The target is the PRD domain of stationary phase-inducible protein CsiE from Escherichia coli.

Target sequence: QRDRQLRQSIKRLVNHFRELGNVRFYDEQGLCDQLYTHLAQALNRSLFAIGIDNTLPEEFARLYPRLVRTTRAALAGFESEYGVHLSDEESGLVAVIFGAWLMQENDL

Starting minibinder: MIAFLLRLTKRYLDKVEEYVEDKKITERDIKEYKELKAYAEKRLAEIKGKKNRREVISELKNLIFDAIFEIIAILTAAKIKAAQ

Structure prediction before any mutation:
């Protein structure tokens, strides 16, 4: 029941990101699966008031500031649904996932 | 992006080693970490042997995220235990 709701919330998150960024993803199901893995854990960490280690979120934000800002904006609905505020570290990892799934480069 | 993901993975691996040295990780979690590391090294070698560049990039991305999330889960479990 809750897993079904989380997957639906993630589909809404991805749709919101797509609209805000005016972008496309090359494998939306794979994106949703990766976001589910991360966000299920992130919600659990929020319950314990435990943050992830701050390894690279600031570096990523310097390299891809629009991606990070778009991700934060897209997360607002998700955060409201669950009554949480994801840290910059957590939202930065979400941005990394989004960035990895964007249709930006043609290797052919 | 792949280069960035590899650096991120390395930094999380270094963080696990820091937790091990500080005794913040159980013996069970250390075993899981070592199994993950061995699995990732084996998969990386298999991926590098592939000829299709798109396949290599795709499998590398999936392996990296699987590893990152497993590492984050290990560090999270350690933090939850310390908070109790």
């Amino acid at each position: 029941q809750r897993d079904r709701q989380l997957r639906q919330s993630i589909k809404r998150l991805v749709n919101h990101f797509r609209e805000l960024g005016n972008v496309r993803f090359y494998d939306e199901q794979g994106l949703c699966d990766q976001l589910y893995t991360h966000l299920a854990q992130a919600l659990n960490r929020s319950l314990f008031a435990i943050g992830i280690d701050n390894t690279l979120p600031e570096e990523f934000a310097r390299l891809y500031p629009r991606l990070v800002r778009t991700t934060r904006a897209a997360l607002a609905g998700f955060e409201s649904e669950y009554g949480v505020h994801l840290s910059d570290e957590e939202s930065g990892l979400v941005a990394v996932i989004f960035g990895a799934w964007l249709m930006q480069e043609n290797d052919l | 992006m792949i280069a960035f993901l590899l650096r991120l993975t390395k930094r999380y691996l270094d963080k696990v080693e820091e937790y091990v040295e500080d005794k913040k990780i159980t013996e069970r979690d250390i075993k899981e970490y070592k199994e993950l590391k061995a699995y990732a090294e084996k998969r990386l070698a298999e991926i590098k042997g592939k000829k299709n560049r798109r396949e290599v990039i795709s499998e590398l991305k999936n392996l990296i995220f699987d590893a990152i999330f497993e590492i984050i889960a290990i560090l999270t479990a350690a933090k939850i235990k310390a908070a109790q």

All structures and binding effects here are computed predictions, untested by experiment.

The first mutant is R11N+Y12R. Binder Arg11 rests against target Thr55 and Leu56 and forms a salt bridge with Glu59, while binder Tyr12 only grazes the surface. With these changes, the binder may well bind far less avidly. No reliable pose emerges, so blaming the lost charge pair is a guess.

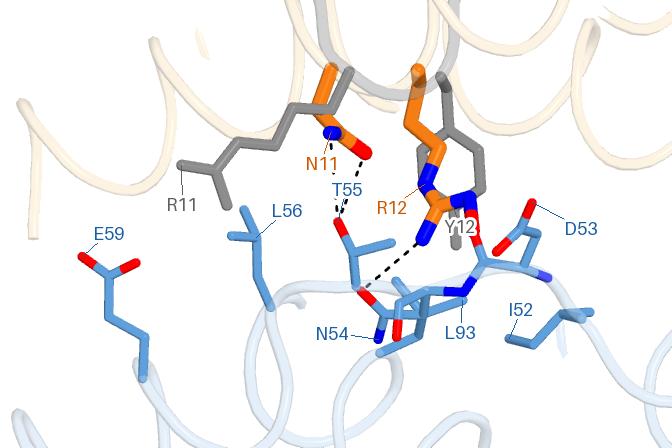
R11N+Y12R near target Thr55, Leu56 and Glu59, with old side chains gray, new ones orange and target residues blue. Dashes in these pictures mark polar contacts in a single prediction; a bond that most other predictions lack is treated as absent in the text.

In K61N+D66N+A73N, binder Lys61 starts out hydrogen-bonded to target Tyr26 and the Ala100 backbone, while Asp66 and Ala73 skim target Gln34 and Gln41, respectively. The predicted interaction is much stronger, and this becomes the parent sequence. Asn61 keeps both bonds, Asn73 stays peripheral, and Asn66 and the binder's existing Asn62 now hydrogen-bond to Gln34. An amide can donate a hydrogen bond where aspartate cannot, which may contribute.

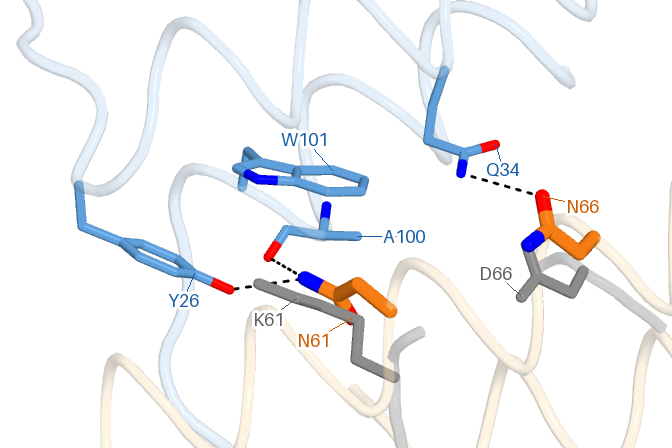
K61N+D66N beside target Tyr26, Gln34, Ala100 and Trp101.

M1R+F4M+S58Y replaces Met1 and Phe4, which cover a hydrophobic patch including target Leu56, Phe60 and Val96, and Ser58, which hydrogen-bonds to target Asp27. This seems not to matter for predicted binding, and the parent sequence stays. In a different pose, Arg1 meets target Tyr64, Met4 meets Leu63, and Tyr58 reaches Met103 through Glu105, perhaps offsetting the losses.

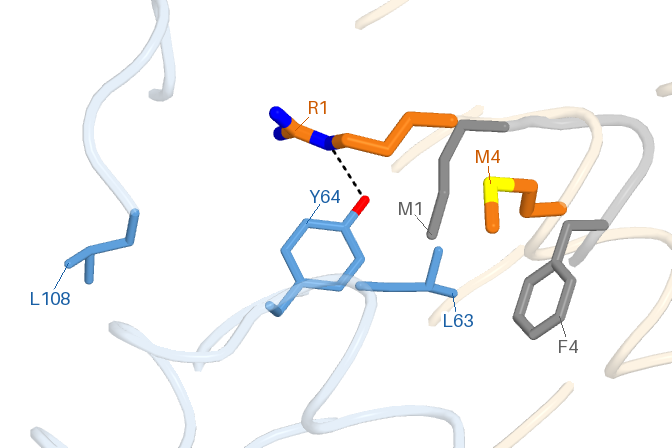
M1R+F4M near target Leu63 and Tyr64, with the old binder overlaid on the new pose.

R53E+R54Q changes Arg53, which brushes target Glu105 and Asp107, and Arg54, which leans on target Tyr26. The pair is predicted to render the binder more potent and is carried forward. Glu53 has no stable contact and Gln54 stays on Tyr26. The benefit may be indirect, as binder Ser58 gains a hydrogen bond to target Trp101 and Tyr12 reaches target Ile52.

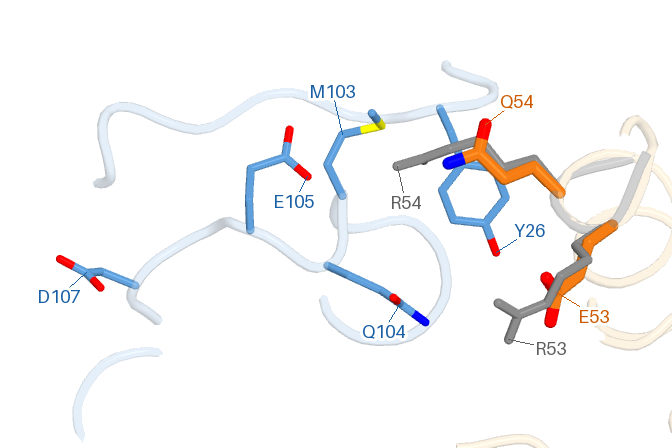
R53E+R54Q with target Tyr26, Glu105 and Asp107.

Q54L+N62Y alters that Tyr26 contact along with Asn62, a hydrogen-bond partner of target Gln34. This mutant may well bind much less tightly. Leu54 disengages, and Tyr62 lies against target Trp101 without bonding to Gln34, suggesting that bulk is a poor substitute for these amides.

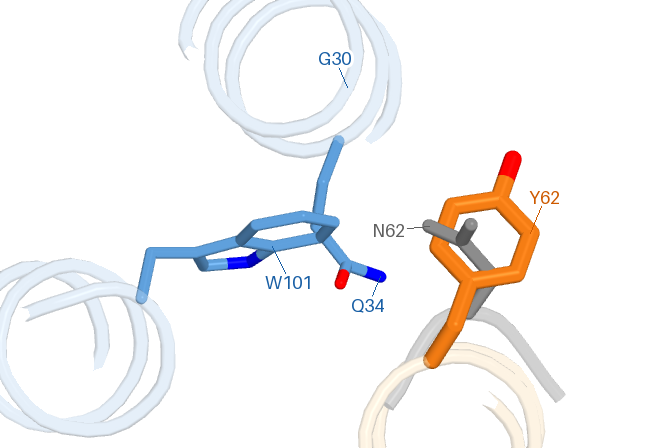
N62Y beside target Gln34 and Trp101.

Q54R+I72Q replaces Gln54, on target Tyr26, and Ile72, on target Ile52. Relative to the parent sequence, the modeled interaction is far weaker. Arg54 moves to a salt bridge with target Asp107, and binder Ser58 loses its bond to target Asp27. Gln72 still touches Ile52, where a polar group probably fits poorly.

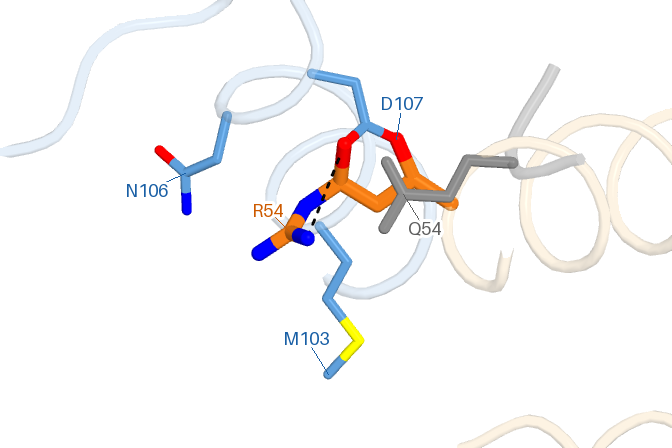
Q54R near target Asn106 and Asp107, with the old binder overlaid on the new pose.

In F69H+T76V, the outgoing Phe69 contacts target Gln34, Thr37, His38 and Ile97, and Thr76 contacts target Arg45. The changes seem to help predicted binding, and both join the parent sequence. His69 keeps Thr37 and His38 and hydrogen-bonds to Gln34, while Val76 adds target Ile50. Either could matter: a polar ring suits polar neighbors, and valine suits an aliphatic one.

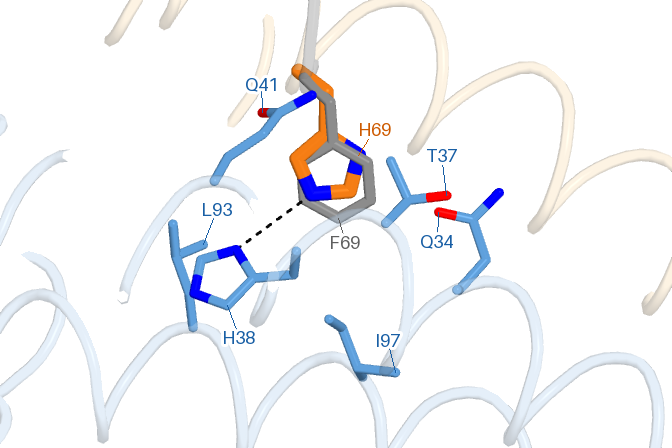
F69H among target Gln34, Thr37, His38 and Ile97.

N66D+N73A reverts Asn66, bonded to target Gln34, and Asn73, loosely beside target Gln41 and Arg45. The reversion is expected to leave the binder far less potent. Neither restored residue holds a steady contact. The missing Gln34 bond is a likely cause, though position 73 cannot be excluded.

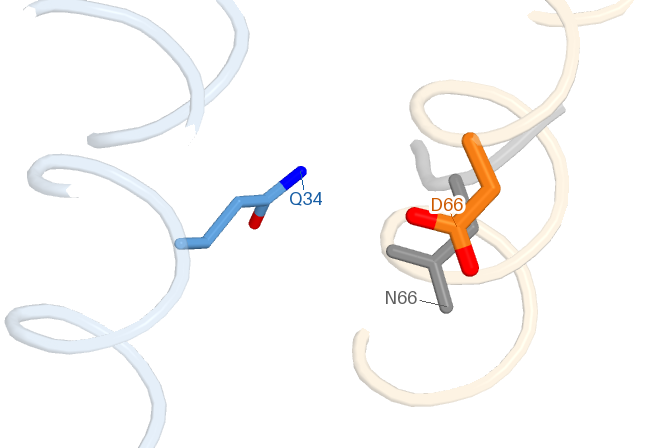
N66D next to target Gln34.

F65L+N73T+K79W changes the peripheral Asn73 and two well-connected residues. Phe65 nestles among target Gln34, Val96, Ile97, Ala100 and Trp101, and Lys79 pairs with target Asp53 and bonds to the Gly51 backbone. The binder may well hold the target far less avidly. The pose is too uncertain to interpret, although leucine is smaller than the ring it replaces and tryptophan cannot form a salt bridge.

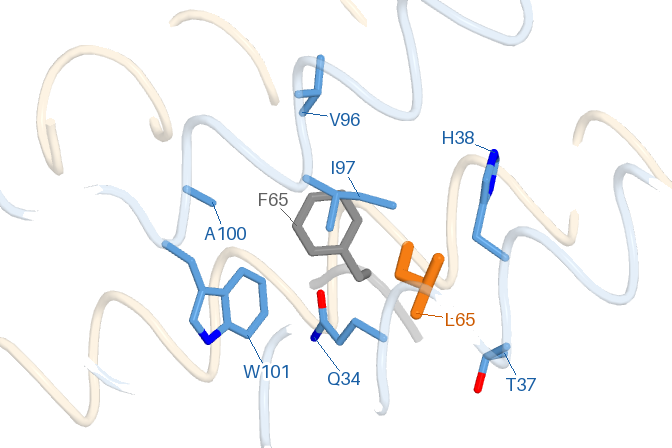
F65L with target Val96, Ile97, Ala100 and Trp101.

F4Y+Y19E+F65L combines the same Phe65 change with ones at Phe4, on the target's hydrophobic patch, and Tyr19, hydrogen-bonded to target Asp53. The computed interaction is weaker than the parent's. Tyr4 and Leu65 both miss target Val96, and Glu19 loses Asp53. Thinner packing and repulsion between the two acids are plausible reasons.

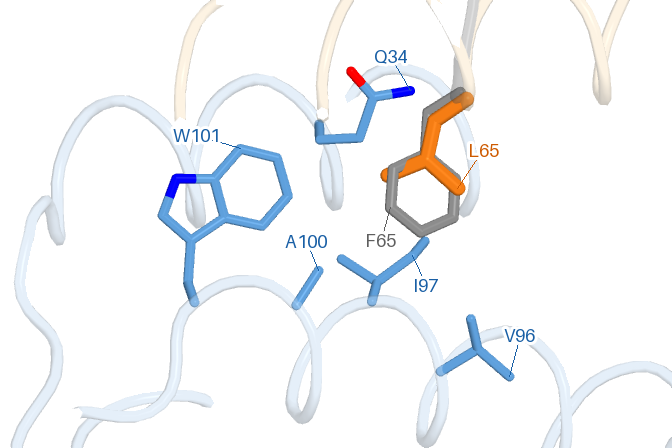
F65L amid target Gln34, Val96, Ile97 and Trp101.

Q54R+H69R swaps out Gln54, on target Tyr26, and His69, at target Gln34, Thr37 and His38. In the model, this seems to hurt binding. Arg69 keeps the Gln34 bond but trades His38 for Gln41, and Arg54 gains a bond to Tyr26 and a salt bridge to target Glu105. These contacts don't explain the decline, though binder Ser58 does lose its bond to target Trp101.

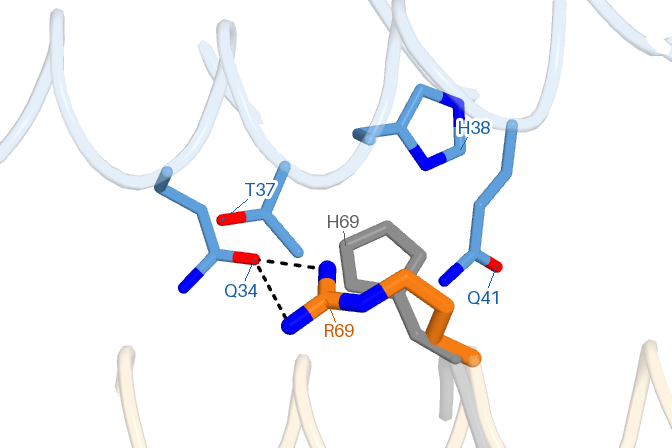
H69R beside target Gln34, Thr37, His38 and Gln41.

H69M+I72E replaces the same histidine and Ile72, now only lightly touching target Arg45, Ile52 and Leu93. The mutant is predicted to be a much less potent binder. The pose shifts, Glu72 pairs with Arg45, and Met69 contacts only target Gln41. The salt bridge apparently cannot repay the lost histidine contacts and binder Phe4 slipping off target Leu56 and Val96.

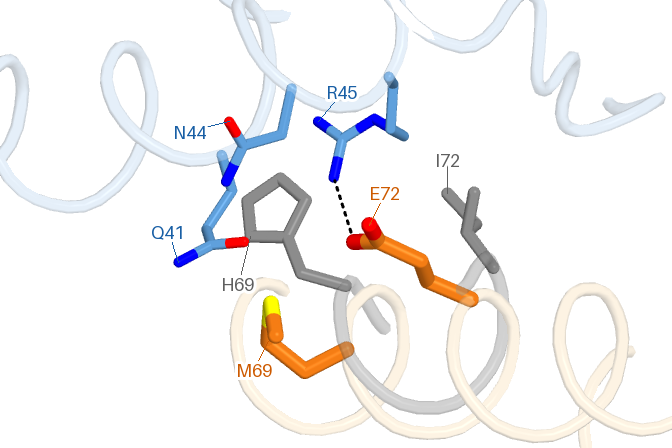
H69M+I72E near target Gln41 and Arg45, with the old binder overlaid on the new pose.

R11K+F65I+K79H alters Phe65 in its hydrophobic site, plus Arg11 and Lys79, which pair with target Glu59 and Asp53, respectively. Binding may well be less avid. Lys11 preserves its salt bridge, but Ile65 retains only target Gln34 and Trp101, and His79 merely grazes target Ile50. That makes the latter two changes the likelier culprits.

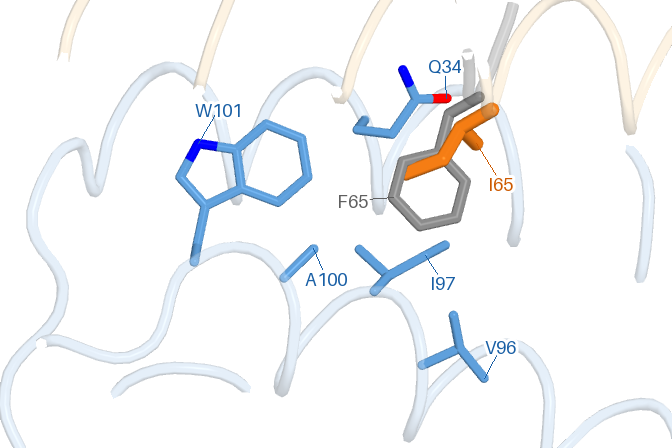
F65I with target Gln34, Val96, Ala100 and Trp101.

Q54R+I57V+N66D changes Gln54 and Ile57, which respectively touch and skim target Tyr26, and Asn66, bonded to target Gln34. The predicted interaction is far weaker than the parent's. Arg54 adds bonds to the target backbone at Gly99 and Leu102, Val57 brushes target Ala100, and Asp66 disengages. Losing the Gln34 bond again looks costly, though no mutant tests it alone.

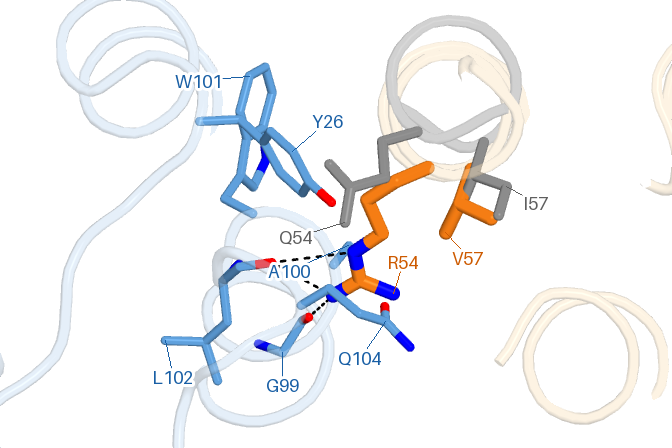
Q54R+I57V near target Tyr26, Gly99, Ala100 and Leu102, with the old binder overlaid on the new pose.

The best design carries R53E+R54Q+K61N+D66N+F69H+A73N+T76V. Its interface is modeled with confidence, and it is predicted to bind far better than the start.

Final sequence: MIAFLLRLTKRYLDKVEEYVEDKKITERDIKEYKELKAYAEKRLAEIKGKKNEQEVISELNNLIFNAIHEIINILVAAKIKAAQ

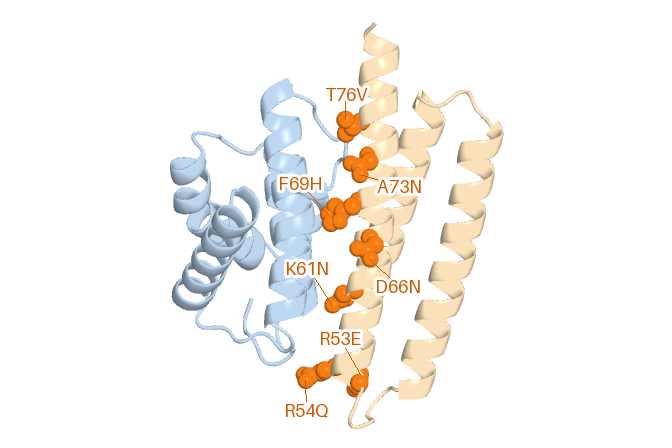
The final complex, with the target pale blue, the binder pale orange and side chains that differ from the start as orange spheres.

The predictions favor a binder with hydrophobic anchors bordered by compact hydrogen-bonding groups. On binder helix 3, that means Phe65 against target Val96, Ile97, Ala100 and Trp101, with Asn62, Asn66 and His69 all bonding to target Gln34. Binder Gln54 and Asn61 supply neutral amides beside target Tyr26, Val76 offers a small nonpolar group to target Ile50, and Lys79 complements target Asp53. On the helix 1 side, binder Met1 and Phe4 cover the target's Phe60 patch, although another arrangement fares similarly. Binder Arg7 and Arg11 put positive charge by target Glu59, and Tyr19 bonds to target Asp53.

Because the changes come in groups, the warnings are inferences. The predictions disfavor aliphatic replacements for binder Phe65, an acid at 19 or 66, polar groups at 72, and giving up Lys79 or the bonds to target Gln34. They also give no reason to chase new salt bridges from binder positions 54 or 72 at the expense of existing contacts.